Mutating a nanobody against ribosomal protein eL30

The starting design was a 121-residue nanobody set against helices and loops of eL30, a protein of the large ribosomal subunit, from Ascaridoidea. Every structure and binding outcome here was computed, not measured.

Target sequence: MVMSESSLFLFLLRFQKKSAENINARLAMVMKSGKYCLGYKQTLKTLRAGKARLVIIANNTPPLRKSEIEYYAMLAKAGVHHYNGNNIELGTACGKLFRVCTMSIIDPGDSDIIRSMPSESA

Starting design: QVQLQESGGGLEQPGGSLRLSCATSGVIDSILLVGWYRQAPGKQRELVATFFSSGNQLYADFVEGRFTISRDNAKNTVYLQMNGLRPEDTAVYYCHAAADSGRGDPRNNYWGQGTQVTVSS

Numbering runs sequentially along each chain, with no antibody scheme, and residues belong to the binder unless called the target's. Leu32 and Leu33 of CDR1, with Thr50, Phe52 and Leu58 of CDR2, covered a helical patch formed by target Asn24, Ile88, Glu89, Thr92 and Ala93. Tyr37, His96, Asn109 and Trp111 gathered around target Leu97 in a nearby loop. Asp100 and Asn108 of CDR3 engaged target Arg99, while framework Asp61 paired with target Lys32. Each design was made from, and compared with, the best so far, called the reference.

1. The mutations p.Asp100Gly and p.Pro106Arg changed CDR3. Asp100 had rested on target Ile88 and formed a salt bridge with target Arg99, while Pro106 had no lasting contact. The predicted binding call was a large gain, and this design became the reference. Gly100 made no steady contact and Arg106 only grazed target Arg99, but the binder shifted: Phe52 reached target Ile88 and Thr92, Ser54 hydrogen-bonded to target Glu89, and Leu33 lost its contacts. Altered loop flexibility may have allowed a better fit, though neither mutation was isolated.

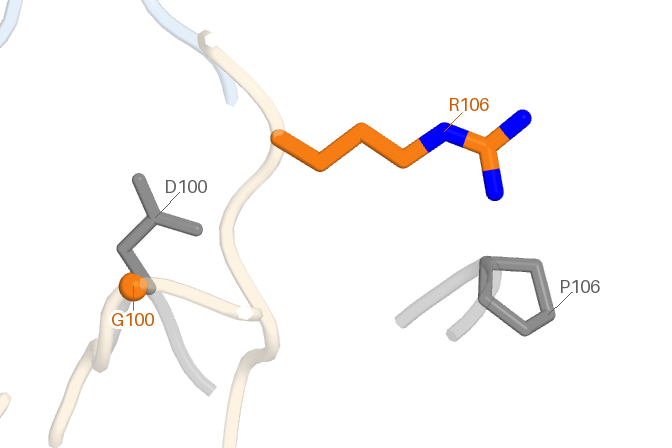
The sites of p.Asp100Gly and p.Pro106Arg, with old side chains gray and new ones orange; target residues, blue in close-ups, are too distant to appear. Here and below, any dashes link polar atoms that lie close in one sampled model; the text follows the consensus of the predictions, so the two can differ.

2. The mutation p.Gly104Pro replaced a CDR3 glycine that had no regular partner on the target. The short version of the prediction: likely no change in binding, so the reference stayed. The backbone of Pro104 hydrogen-bonded to target Arg99 while that of Asp105 stopped doing so, plausibly an even trade.

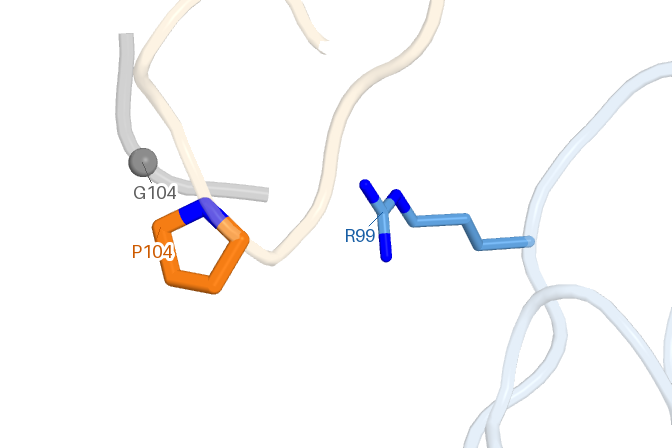
The p.Gly104Pro site with target Arg99.

3. This design combined p.Ala98Gly, p.Gly100Asp and p.Arg106Pro in CDR3. Of the old residues, only Arg106 had brushed the target, at its Arg99. On the matter of these mutations, predicted binding suffered greatly, and they were dropped. Asp100 recovered its original contacts and Gly98 skimmed target Ile88, but the pose moved. Phe52 left target Ile88, and Ser54 and Asn56 lost their hydrogen bonds to target Glu89. The restored salt bridge apparently could not offset these CDR2 losses.

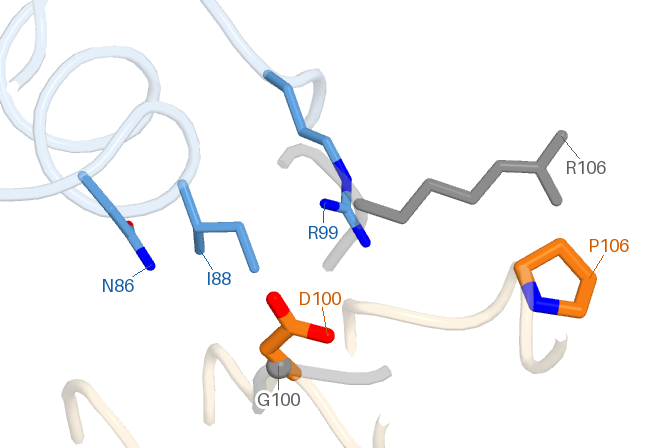
The p.Gly100Asp and p.Arg106Pro sites with target Asn86, Ile88 and Arg99.

4. Next came p.Asn56Asp and p.Asp105Gly. Asn56 in CDR2 had lain against target Glu89 and hydrogen-bonded to it, and the backbone of Asp105 in CDR3 had bonded to target Arg99. If this pair went ahead, the reference was expected to be much the better binder, so it stood. Gly105 kept the backbone bond, but Asp56 ended up just touching target Asn22 and Asn24 in a shifted pose, and Ser54 also let go of target Glu89. Repulsion is a likely cause, since an amide that could donate a hydrogen bond to glutamate had become another negative charge.

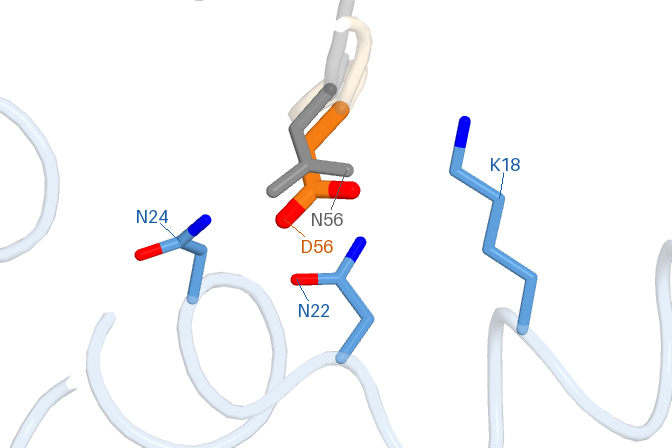
The p.Asn56Asp site with target Lys18, Asn22 and Asn24.

5. The mutation p.Arg107Tyr replaced a CDR3 arginine that had leaned on target Leu97 and Phe98 and hydrogen-bonded to the former's backbone. The prediction flagged it as probably tighter than the reference, which it replaced. Tyr107 kept those contacts, added packing against target Ile88 and Arg99, and bonded to the backbone of target Phe98. A neutral aromatic ring probably suited this partly hydrophobic site better than a positive charge near target Arg99.

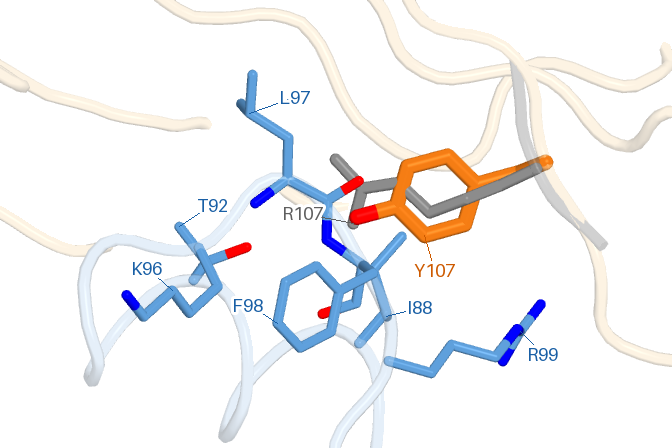
The p.Arg107Tyr site with target Ile88, Thr92 and Lys96 through Arg99.

6. The mutations p.Leu32Asp, p.Leu58Thr and p.Asn109Met spanned all three CDRs. Leu32 had touched target Ile88, Leu58 had covered target Asn24 and Ala93, and Asn109 had bonded to the backbone of target Leu97. The computed binding call was a large loss, and none was kept. No reliable pose emerged, so the new contacts were unknown. A charge beside a hydrophobic residue, reduced packing or a lost hydrogen bond could each have contributed.

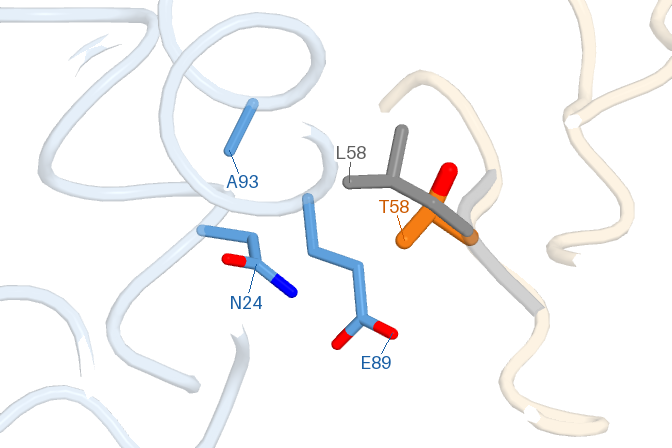
The p.Leu58Thr site, overlaid on the earlier pose, with target Asn24, Glu89 and Ala93.

7. This design carried p.Thr50Ala, p.Phe52Met and p.Tyr107Arg. In CDR2, Thr50 had met target Thr92, and Phe52 had lain across target Ile88, Glu89 and Thr92. Tyr107 had linked that helix to the target's loop. In short, the prediction was likely much worse binding, and the reference held. The binder could not be placed with confidence. Arginine had already fared worse than tyrosine at 107, and trimming CDR2 may have added to the cost.

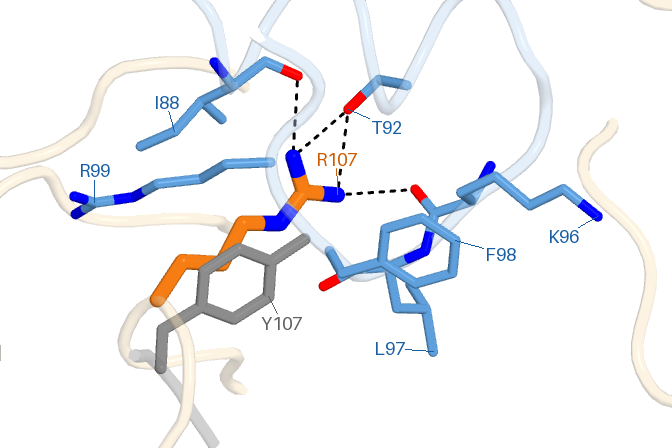
The p.Tyr107Arg site with target Ile88, Thr92 and Lys96 through Arg99.

8. The pair p.Asp105Gln and p.Tyr107Gly altered neighbours of target Arg99, which Asp105 had held through its backbone and Tyr107 through packing. As for predicted binding, it suffered heavily, and the pair was discarded. The pose was too uncertain to read. Removing the whole tyrosine side chain seems the likelier cause, because glutamine could in principle still make a backbone bond.

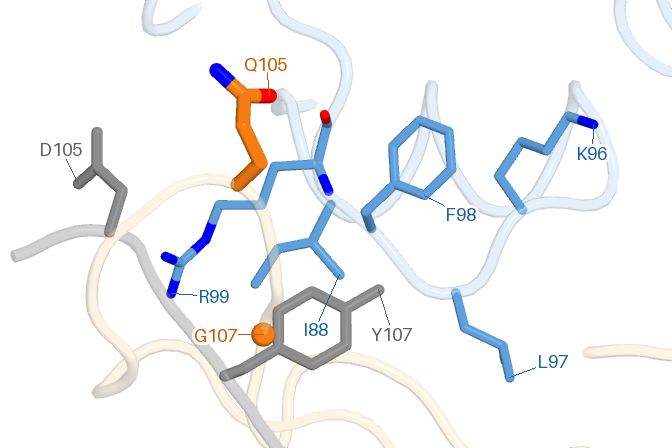
The p.Tyr107Gly and p.Asp105Gln sites with target Ile88 and Lys96 through Arg99.

9. Here p.Leu32Thr accompanied p.Tyr107Trp. Both old residues had touched target Ile88, and Tyr107 had also lined target Leu97 through Arg99. Were these adopted, the reference was predicted to be by far the better binder, so it remained. Both new residues packed against the same partners, and the Gly104 backbone bonded to target Arg99, but Trp107 lacked the bond to target Phe98. Such modest changes hardly explain so large a loss, though threonine's polarity or tryptophan's bulk may have mattered.

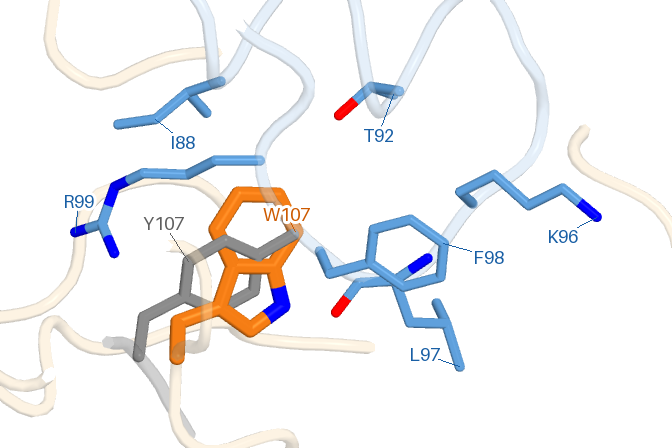
The p.Tyr107Trp site with target Ile88, Thr92 and Lys96 through Arg99.

10. The mutation p.Gly100Asp was tried alone, at a glycine with no persistent contact. It was flagged as probably indistinguishable from the reference in predicted binding and was not retained. Asp100 formed its salt bridge with target Arg99, which the Gly104 backbone also reached, while Tyr107 lost its bond to target Phe98. This suggests that position 106 mattered more than position 100 in designs 1 and 3, although the surrounding sequence differed.

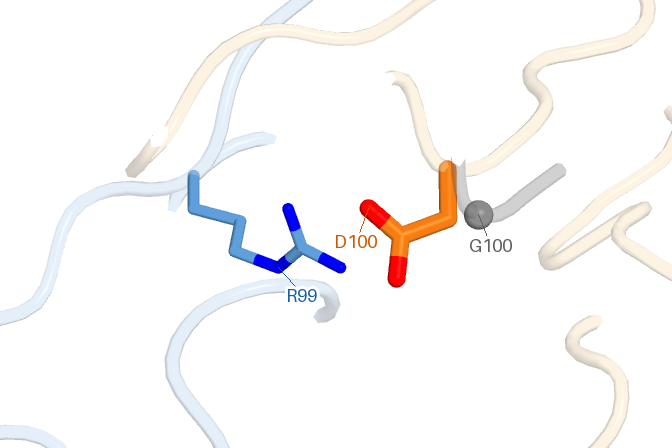
The p.Gly100Asp site with target Arg99.

11. The mutations p.Leu32Ile and p.Phe52Tyr faced the target's helix, where Leu32 had met target Ile88 and Phe52 had covered target Ile88, Glu89 and Thr92. The modelled binding call was a large loss, leaving the reference in place. There was no trustworthy pose to explain it. A moved branch and an added hydroxyl are small changes, so at least one of these sites may demand a close fit.

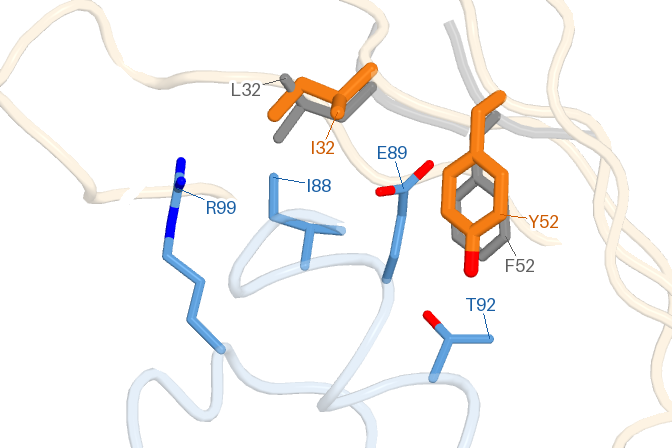
The p.Phe52Tyr and p.Leu32Ile sites with target Ile88, Glu89, Thr92 and Arg99.

12. This design introduced p.Ser54Glu, p.Asp105Asn and p.Asn109Ser. Ser54 had hydrogen-bonded to target Glu89, the Asp105 backbone to target Arg99, and Asn109 to the backbone of target Leu97. The short version, as computed: likely far worse binding, with nothing carried forward. The binder found no convincing placement. Glu54 may have repelled target Glu89, echoing design 4, and Ser109 may have been too short to reach its partner.

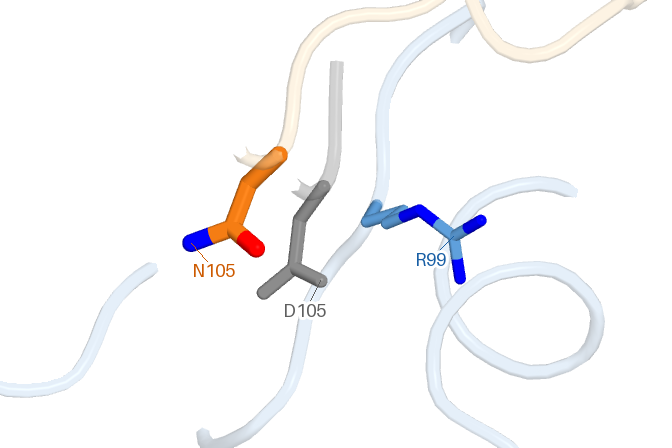
The p.Asp105Asn site, overlaid on the earlier pose, with target Arg99.

13. Next were p.Ser30Thr in CDR1 and p.Tyr107Leu and p.Asn108Asp in CDR3. Only Tyr107 had made steady contacts, with target Ile88 and Leu97 through Arg99. On the matter of this trio, predicted binding was essentially unaffected, and the reference stayed. Thr30 and Asp108 had no lasting partners, Leu107 rested on target Phe98 and Arg99 without hydrogen bonds, and framework Leu47 reached target Thr92. Hydrophobic packing at 107 may therefore supply much of what tyrosine offers, unless the other changes compensated.

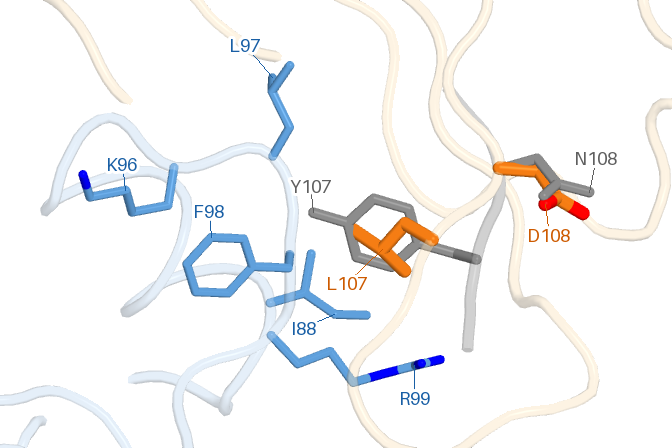
The p.Tyr107Leu and p.Asn108Asp sites with target Ile88 and Lys96 through Arg99.

14. The mutations p.Ala98Gly, p.Ala99Arg and p.Gly100Asp rewrote a CDR3 stretch that had no stable hold on the target. If they went ahead, the reference was expected to be outperformed, and this design took its place. Asp100 formed a salt bridge with target Arg99 and Asn109 settled against target Leu97, while Tyr107 lost its bond to target Phe98. Gly98 and the binder's own Arg99 made no steady contact. Since Asp100 alone had been neutral, one or both presumably helped indirectly, perhaps by shaping the loop.

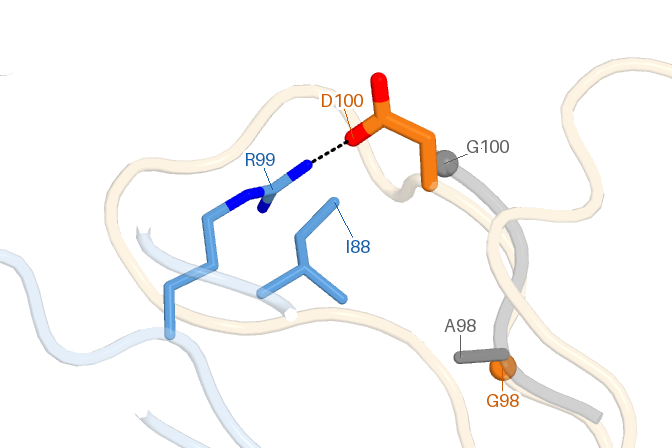
The p.Gly100Asp and p.Ala98Gly sites with target Ile88 and Arg99.

15. This design combined p.Leu32Phe, p.Ser54Trp and p.Gly104Val. Leu32 had rested on target Ile88, Ser54 had bonded to target Glu89, and the Gly104 backbone to target Arg99. The prediction flagged it as probably much looser than the reference, which was kept. No dependable pose was obtained, but every replacement was larger, so crowding is plausible.

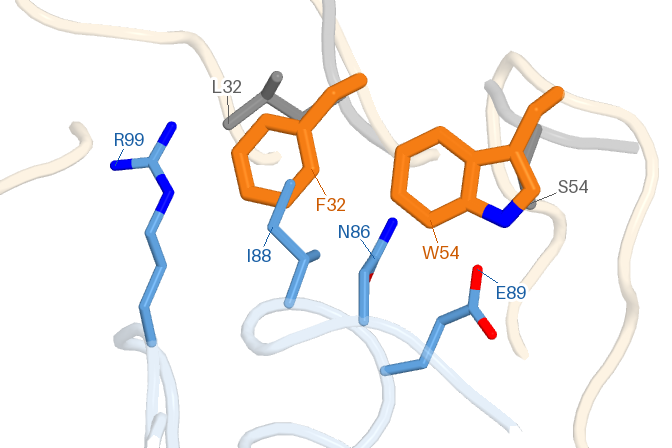
The p.Ser54Trp and p.Leu32Phe sites, overlaid on the earlier pose, with target Asn86, Ile88, Glu89 and Arg99.

Design 14 was the best overall, with a confidently modelled interface and far better predicted binding than the start. It carried p.Ala98Gly, p.Ala99Arg, p.Pro106Arg and p.Arg107Tyr, with Asp100 restored.

Final design: QVQLQESGGGLEQPGGSLRLSCATSGVIDSILLVGWYRQAPGKQRELVATFFSSGNQLYADFVEGRFTISRDNAKNTVYLQMNGLRPEDTAVYYCHAGRDSGRGDRYNNYWGQGTQVTVSS

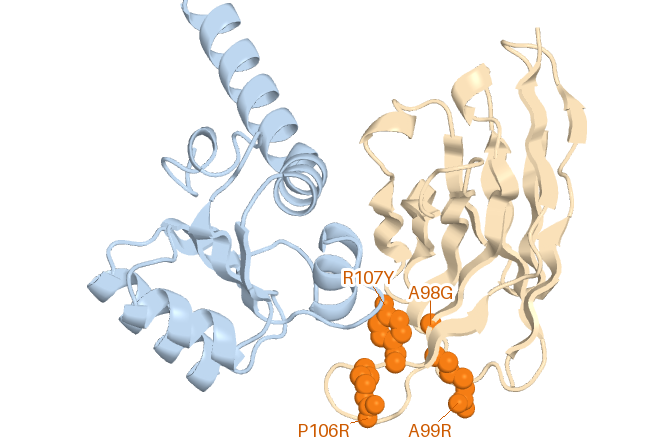
The final complex, with the target pale blue, the binder pale orange and side chains that differ from the start as orange spheres.

The predictions favor a binder that grips both the helical patch and the adjoining loop. On the helices, they favor hydrophobic Leu32, Phe52 and Leu58 over target Ile88, Thr92 and Ala93, with the small, neutral hydrogen-bond donors Ser54 and Asn56 beside target Glu89. On the loop, they favor His96, Asn109 and Trp111 around target Leu97, and the backbone of residues 104 to 106 against target Arg99. Position 107 appears to need an uncharged side chain that packs well: tyrosine gave the only isolated gain, and leucine seemed tolerated. The Asp100 salt bridge accompanied a gain only alongside binder Gly98 and Arg99.

The predictions argue against acids facing target Glu89, proline at 106, glycine or tryptophan at 107, and even conservative replacement of Leu32 or Phe52. Each of these cautions rests on designs with several mutations, so the blame on any one remains an inference.